The target is the sporulation protein YabP from Eubacteriales.

Target sequence: MSDEFNKKKHTFFMANRETAEISGVTDVDSFNEEEITAVTDYGEMMIKGSGLQVEALDLETGVLKIGGNVAAVVYTERKVSKSKFGRLFS

Starting nanobody, numbered sequentially along the chain: QVQLQESGGGLVQPGGSLRLSCAASGSIFRYNTMGWYRQTPGNQRELVATISIRGRTSYADSLKGRFTISRENAENTVYLQMNSLKPEDTAIYYCKYMGLPAGGRLIQYWGQGTQVTVSS

The two are predicted to dock like this:
């Protein structure tokens, strides 16, 4: 586990909006044919599209590879964690 | 190996409600998304709704407001609450489990399907 002082380098490389390789991935949340959500030290990354699939995930190296048709890539700040009374939706 | 058990389908009159459930068992992956798809004869399965292990939901646009997906992680069970049912909702509803193992690619499992029929 990296310390808070050593943010894991994050890169996003995409070719033709059909393939993408993402580094610095520390966690994954949602994945279906229209949406993939990954966590980085620089925010939550949401990839929207069609025919999306996860082709590889290696959390030891922090690499996520996806295929399909990419329509949008959005970063949001990680909000306060869910609790019994607190849920945040952007 | 993941096994899926669907229930809750059946015959209902227009305007009625049904609640589908799907329980996943076996070697459950830490990273998973579950959902419901439906299929009419002669057509491909279409996405209805998915929900991630952390509760992030996604719905087909045409179904917004009538269907609600939820899950209980302690039981690895996903639910689809279907309200205001219409004859066009008649289909086989399939549960899908998408698991993401460390160091691997996405693995998909399908349930056997449960029939929903909306008719007078």
């Amino acid at each position: 586990m990296s310390d808070e002082f050593n943010k894991k380098k994050h890169t996003f490389f995409m070719a033709n909006r059909e393939t993408a390789e993402i580094s610095g991935v520390t966690d994954v949340d949602s994945f279906n044919e229209e949406e993939i959500t990954a966590v980085t030290d620089y925010g939550e990354m949401m990839i929207k599209g069609s025919g999306l699939q996860v082709e590889a995930l290696d959390l030891e190296t922090g690499v996520l590879k996806i295929g399909g048709n990419v329509a949008a890539v959005v970063y949001t700040e990680r909000k306060v964690s869910k609790s019994k009374f607190g849920r945040l939706f952007s | 190996q993941v096994q899926l058990q669907e229930s809750g389908g059946g015959l209902v009159q227009p305007g009625g409600s049904l609640r589908l459930s799907c329980a996943a068992s076996g070697s459950i992956f830490r990273y998973n998304t579950m959902g419901w798809y439906r299929q009419t004869p002669g057509n491909q399965r279409e996405l209805v709704a998915t929900i991630s292990i952390r509760g992030r939901t996604s719905y087909a646009d045409s179904l917004k407001g009538r269907f609600t997906i939820s899950r209980e992680n302690a039981e690895n069970t996903v639910y689809l609450q279907m309200n205001s049912l219409k004859p066009e909702d008649t289909a086989i509803y399939y549960c899908k489990y998408m698991g993401l193992p460390a160091g691997g690619r996405l693995i998909q499992y399908w349930g056997q399907g449960t029939q929903v029929t909306v008719s007078s």

All structures and binding effects described here are computed predictions, not measurements.

The first candidate carries G103R in CDR3, and the modelled interface improves. The glycine offered only a backbone hydrogen bond to target L57. Arginine instead lies against target D58 and forms a salt bridge with it, while binder A102 gains a backbone hydrogen bond to target L59. A positive side chain appears to suit this acidic stretch, and the candidate becomes the running best.

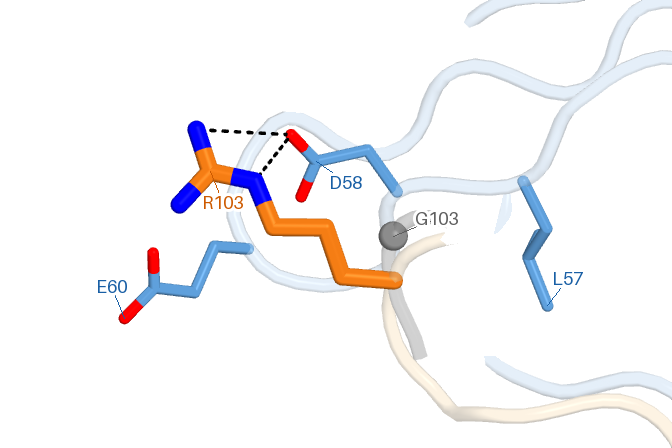
G103R beside target L57, D58 and E60, with the old side chain in gray, the new one in orange and target residues in blue. Throughout, dashed lines are the polar contacts of just the one model drawn; only those that persist from model to model count as bonds in the text.

Combining L100P and G104S in CDR3 makes the design rank far worse. Binder L100 rested against target F31, V54 and L57, and G104 made a backbone hydrogen bond to L57. The variant cannot be placed reliably on the target. Proline may distort the loop, or serine may disfavor a shape that glycine allows, but the pair cannot be separated. Both are dropped.

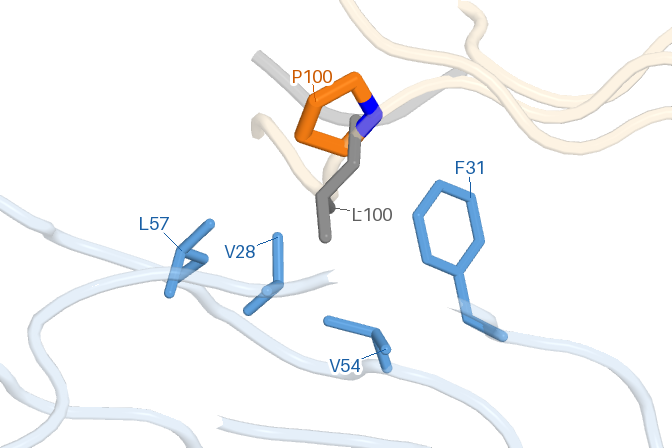
L100P overlaid on the earlier design's pose, near target V28, F31, V54 and L57.

With M98D and R103G, both in CDR3, the candidate comes out far behind in the prediction, and its binding mode is uncertain. Methionine covered target F31 and N32, and arginine paired with target D58. Since the starting design docked with G103, M98D is the likelier cause: it puts a negative charge by an aromatic ring on an already acidic surface.

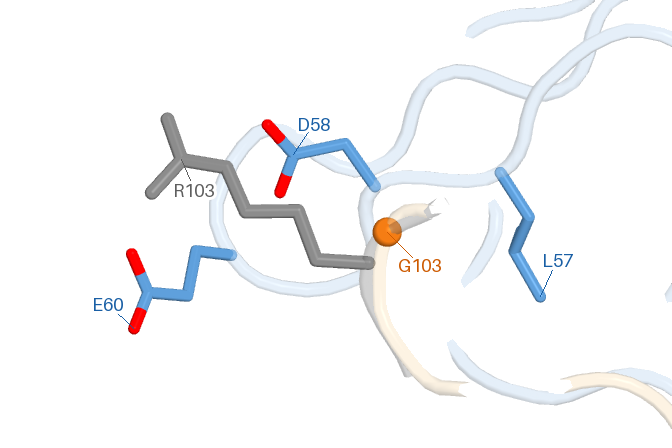
R103G near target L57, D58 and E60.

Y31F in CDR1 leaves the ranking essentially unchanged. The tyrosine touched target V28, F31 and L59, and phenylalanine keeps the contacts with F31 and L59. The hydroxyl therefore seems dispensable beside this nonpolar patch. With nothing gained, the running best keeps its tyrosine.

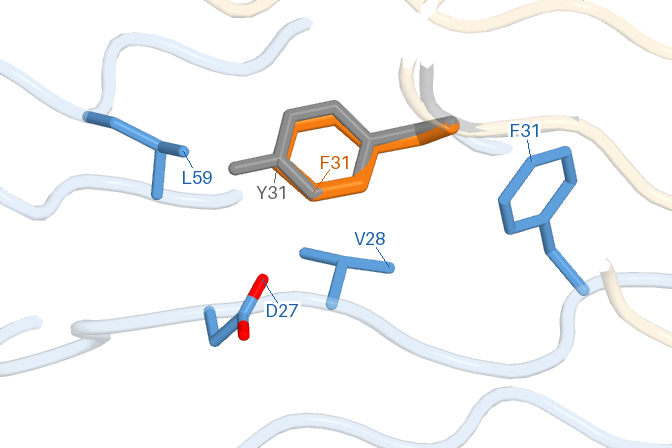
Y31F with target D27, V28, F31 and L59.

The next candidate pairs T33V in CDR1 with R105I in CDR3 and ranks better. Valine is close to threonine in shape but has no hydroxyl, so it gives up a hydrogen bond to the backbone of target F31 while nestling against both S30 and F31. Binder position 105 only grazes target E55, before and after. Binder S58 also gains a hydrogen bond to target N32. Neither mutation can take the credit alone, and both join G103R in the running best.

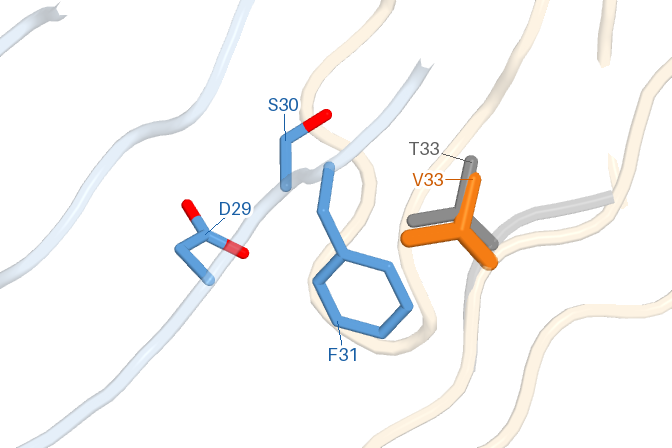
T33V next to target D29, S30 and F31.

The modelled interface deteriorates sharply when G99S and G104N enter CDR3, and no dependable docked structure emerges. Binder G99 had no persistent target contact, while G104 bonded backbone to backbone with target L57. Glycine can adopt backbone angles that other residues find costly, so one or both may be needed to shape the loop. Both glycines stay.

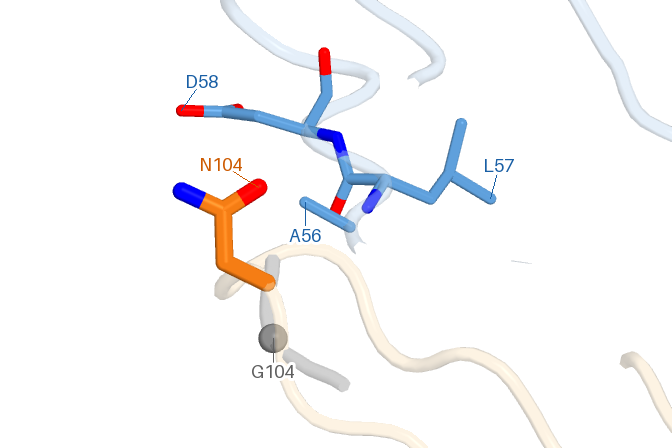
G104N alongside target A56, L57 and D58.

R56Y in CDR2 ranks far worse. The arginine lay across target D29, S30 and T37 and formed salt bridges with D29 and E44. Tyrosine retains only the contact with S30. Binder R54 picks up a salt bridge to target D29, but that evidently does not compensate. This acidic site seems to call for a long, positive side chain.

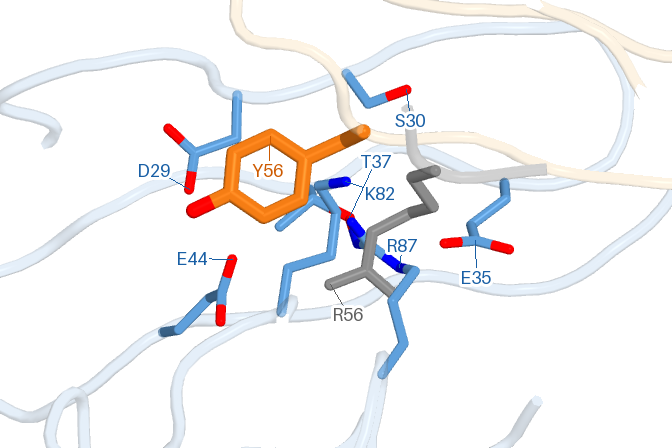
R56Y amid target residues including D29, S30, T37 and E44.

A candidate with R56I in CDR2 and G99H in CDR3 comes out behind in the prediction. Isoleucine still touches target D29 and S30 but cannot form salt bridges, and binder S52 loses its hydrogen bond to D29. Histidine, like the glycine before it, makes no lasting target contact. The lost charge pairing is a plausible cause, although an effect of H99 on the loop cannot be excluded. Neither mutation is kept.

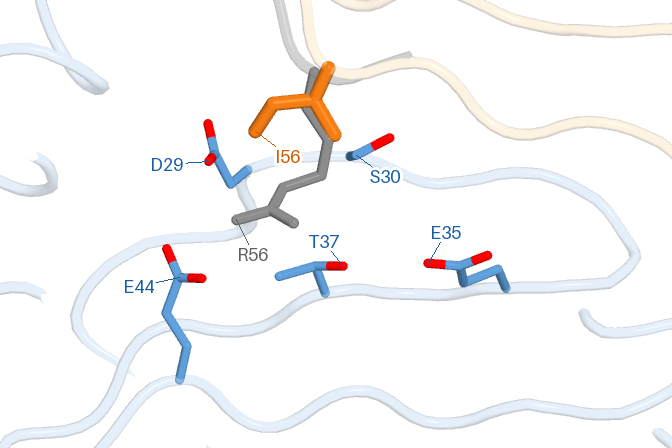
R56I with target D29, S30, E35, T37 and E44.

After S52N in CDR2, the modelled interface deteriorates markedly. The serine hydrogen bonded to target D29 and sat snugly against D29 and S30. Asparagine bonds to both the side chain and the backbone of D29, but the close fit is gone, and binder V33, R54 and R56 also lose contacts with D29 or S30. The larger residue may be pushing its neighbors away, a cost that an added hydrogen bond need not repay.

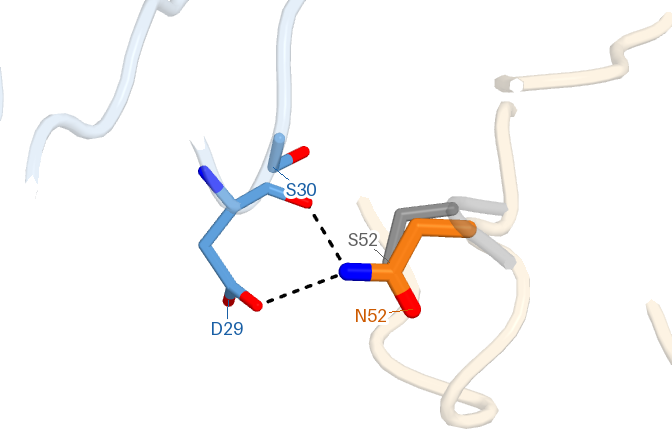
S52N facing target D29 and S30.

S52G, at the same position, also ranks far worse. Glycine has no hydroxyl to offer target D29 and only skims D29 and S30, while binder M98 loses contact with target N32. Small size alone is apparently insufficient. Serine, which is both compact and able to donate a hydrogen bond, stays in the running best.

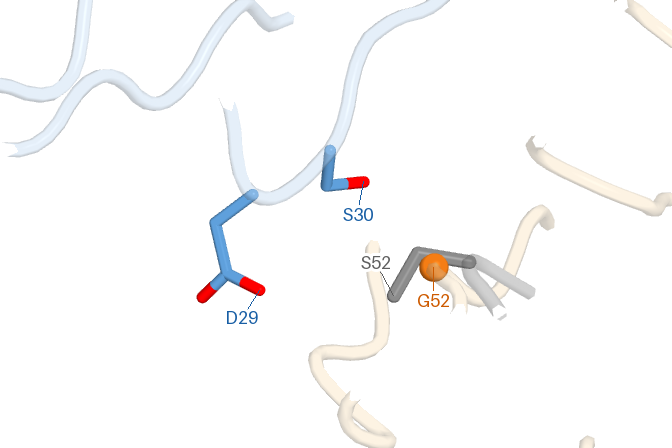
S52G beside target D29 and S30.

V33Y in CDR1 together with S58T in CDR2 puts the candidate far behind in the prediction. Valine fitted against target S30 and F31, and binder S58 hydrogen bonded to target N32. The variant's placement is too uncertain to show new contacts. Crowding by the much bulkier tyrosine is a reasonable guess, though the extra methyl group of threonine could also matter. Both are discarded.

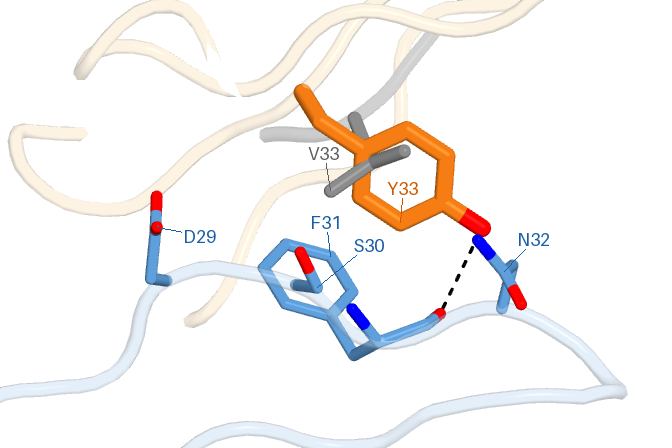
V33Y near target D29, S30, F31 and N32.

Y31D in CDR1 ranks far worse, with no trustworthy model of the complex. In the running best, the tyrosine leans on target V28 and L59. Aspartate would bring a charge to these nonpolar residues, close to the like-charged target D27, and both effects are probably unfavorable.

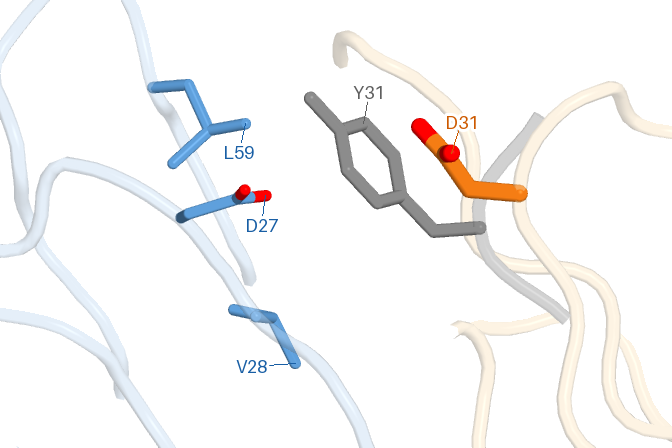
Y31D superimposed on the earlier design's pose, with target D27, V28 and L59.

With Y31I, the modelled interface improves. Where tyrosine touched target V28 and L59, isoleucine settles against V28 and F31. Binder R30 gains a salt bridge to target D27 and binder L100 now reaches V28, although binder M98 slips away from target N32. A compact, branched hydrophobic residue seems to fit this patch better than a ring and may let its neighbors close in. Y31I is added to the running best.

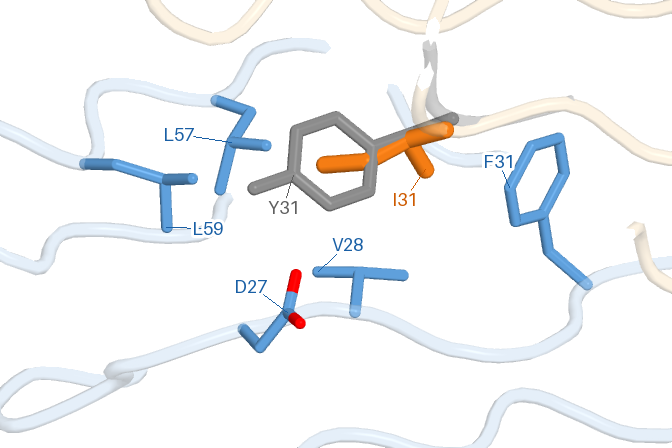
Y31I among target D27, V28, F31, L57 and L59.

L100R in CDR3 comes out far behind in the prediction. Leucine filled the hydrophobic patch formed by target V28, F31, V54 and L57. Arginine keeps much of that contact, though not V54, and adds a salt bridge to D27 and a hydrogen bond to the backbone of V28. However, binder R30 loses its own bridge to D27, and binder I31 loses target V28 and F31. The new bonds appear to displace existing ones while placing a charge where leucine fitted well.

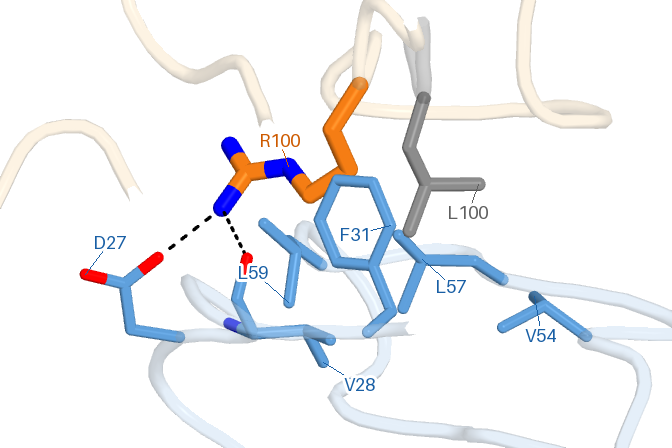
L100R with target D27, V28, F31, V54, L57 and L59.

The design ranks far worse with S52K in CDR2. Lysine replaces the serine's hydrogen bond to target D29 with a salt bridge, but no longer touches S30. Binder R56 loses target S30 and T37, and binder S58 loses its hydrogen bond to target N32. As with asparagine, extra bulk seems to unsettle the surrounding contacts, even though the charge is complementary.

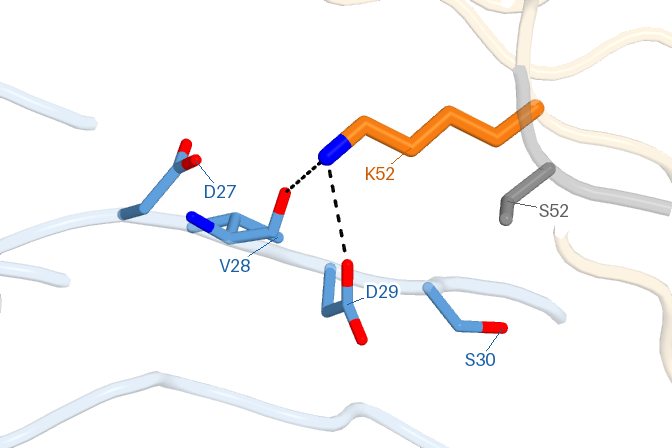
S52K near target D27, V28, D29 and S30.

When R56L in CDR2 is combined with L100F in CDR3, the modelled interface deteriorates greatly. Leucine at position 56 touches target S30 and T37 but forfeits the salt bridges to D29 and E44. Phenylalanine at position 100 keeps target F31, V54 and L57 but misses V28, and binder I31 shifts from target F31 to L59. This candidate alone cannot divide the blame, and it is set aside.

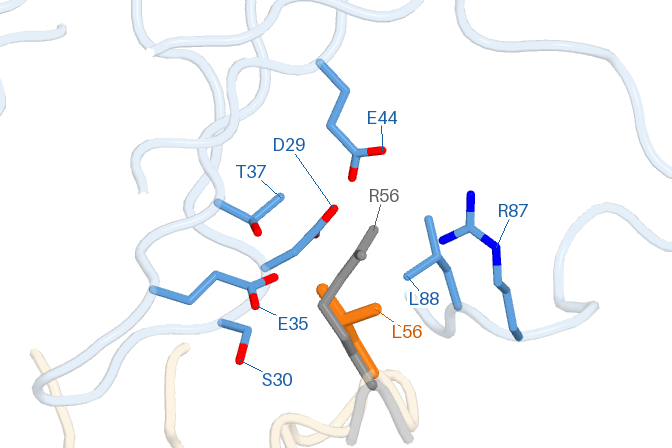
R56L amid target residues including D29, S30, T37 and E44.

On its own, L100F ranks far worse too, so it is enough to cause a large setback with binder R56 intact. The ring again meets target F31, V54 and L57 while missing V28, a modest change that does not fully explain the result. Taken with L100R, it suggests that the site favors leucine's size and shape, beyond simple hydrophobicity.

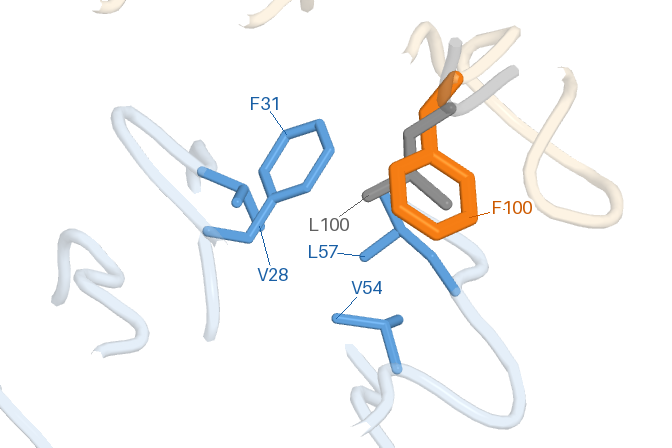
L100F against target V28, F31, V54 and L57.

V33A in CDR1 with R54G in CDR2 leaves the candidate far behind in the prediction. Alanine still touches target F31 but no longer reaches S30. Glycine gives up the arginine's salt bridge to target D27 and its contact with D29. Binder S52 also loses its hold on D29, and binder R56 loses target T37. Trimming these side chains probably loosens the whole region, though their separate effects are unknown. Neither is carried forward.

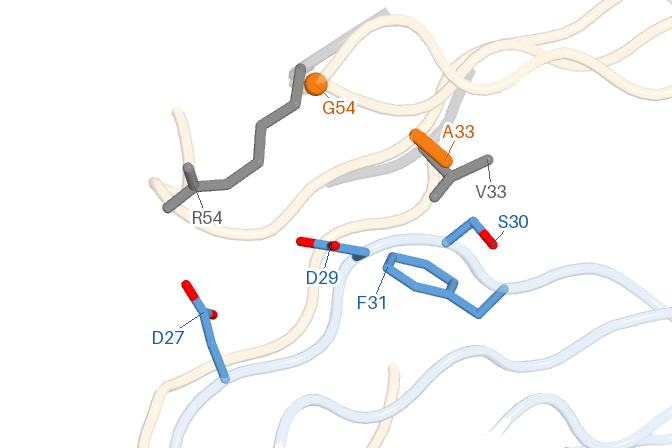
V33A and R54G with target D27, D29, S30 and F31.

The best design overall carries Y31I, T33V, G103R and R105I. It ranks far better than the starting nanobody, and its interface is predicted with confidence.

Final sequence: QVQLQESGGGLVQPGGSLRLSCAASGSIFRINVMGWYRQTPGNQRELVATISIRGRTSYADSLKGRFTISRENAENTVYLQMNSLKPEDTAIYYCKYMGLPARGILIQYWGQGTQVTVSS

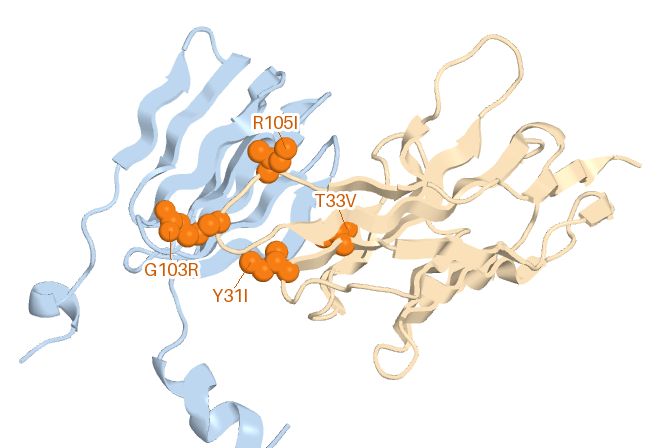
The final complex, with the target in pale blue, the binder in pale orange and side chains that differ from the start as orange spheres.

For this target, the predictions favor a closely fitted hydrophobic center bordered by positive charges. Binder I31, V33, M98, L100 and L106 gather around target F31, with L100 extending over target V28, V54 and L57. Medium-sized aliphatic side chains suit this center, particularly isoleucine at position 31 and leucine at position 100. Around it, binder R30 and R54 pair with target D27, R56 with D29 and E44, K96 with E33, and R103 with D58 and E60. Of these, the arginines at positions 56 and 103 have the most direct support from single mutations.

Small polar residues complete the fit, with binder S52 hydrogen bonding to target D29, and binder T50 and S58 to target N32. Framework Y37 and L47 meet target E33 and E34. In CDR3, the backbones of A102 and G104 bond to target L59 and L57, and the glycines at positions 99 and 104 are prudent to keep, although they were only changed alongside other residues.

The predictions argue against charges in the hydrophobic center, an aromatic ring at binder position 100, uncharged replacements for R56, and either enlarging or removing the side chain of S52. A new salt bridge or hydrogen bond tends to be favored only when the neighboring contacts survive it.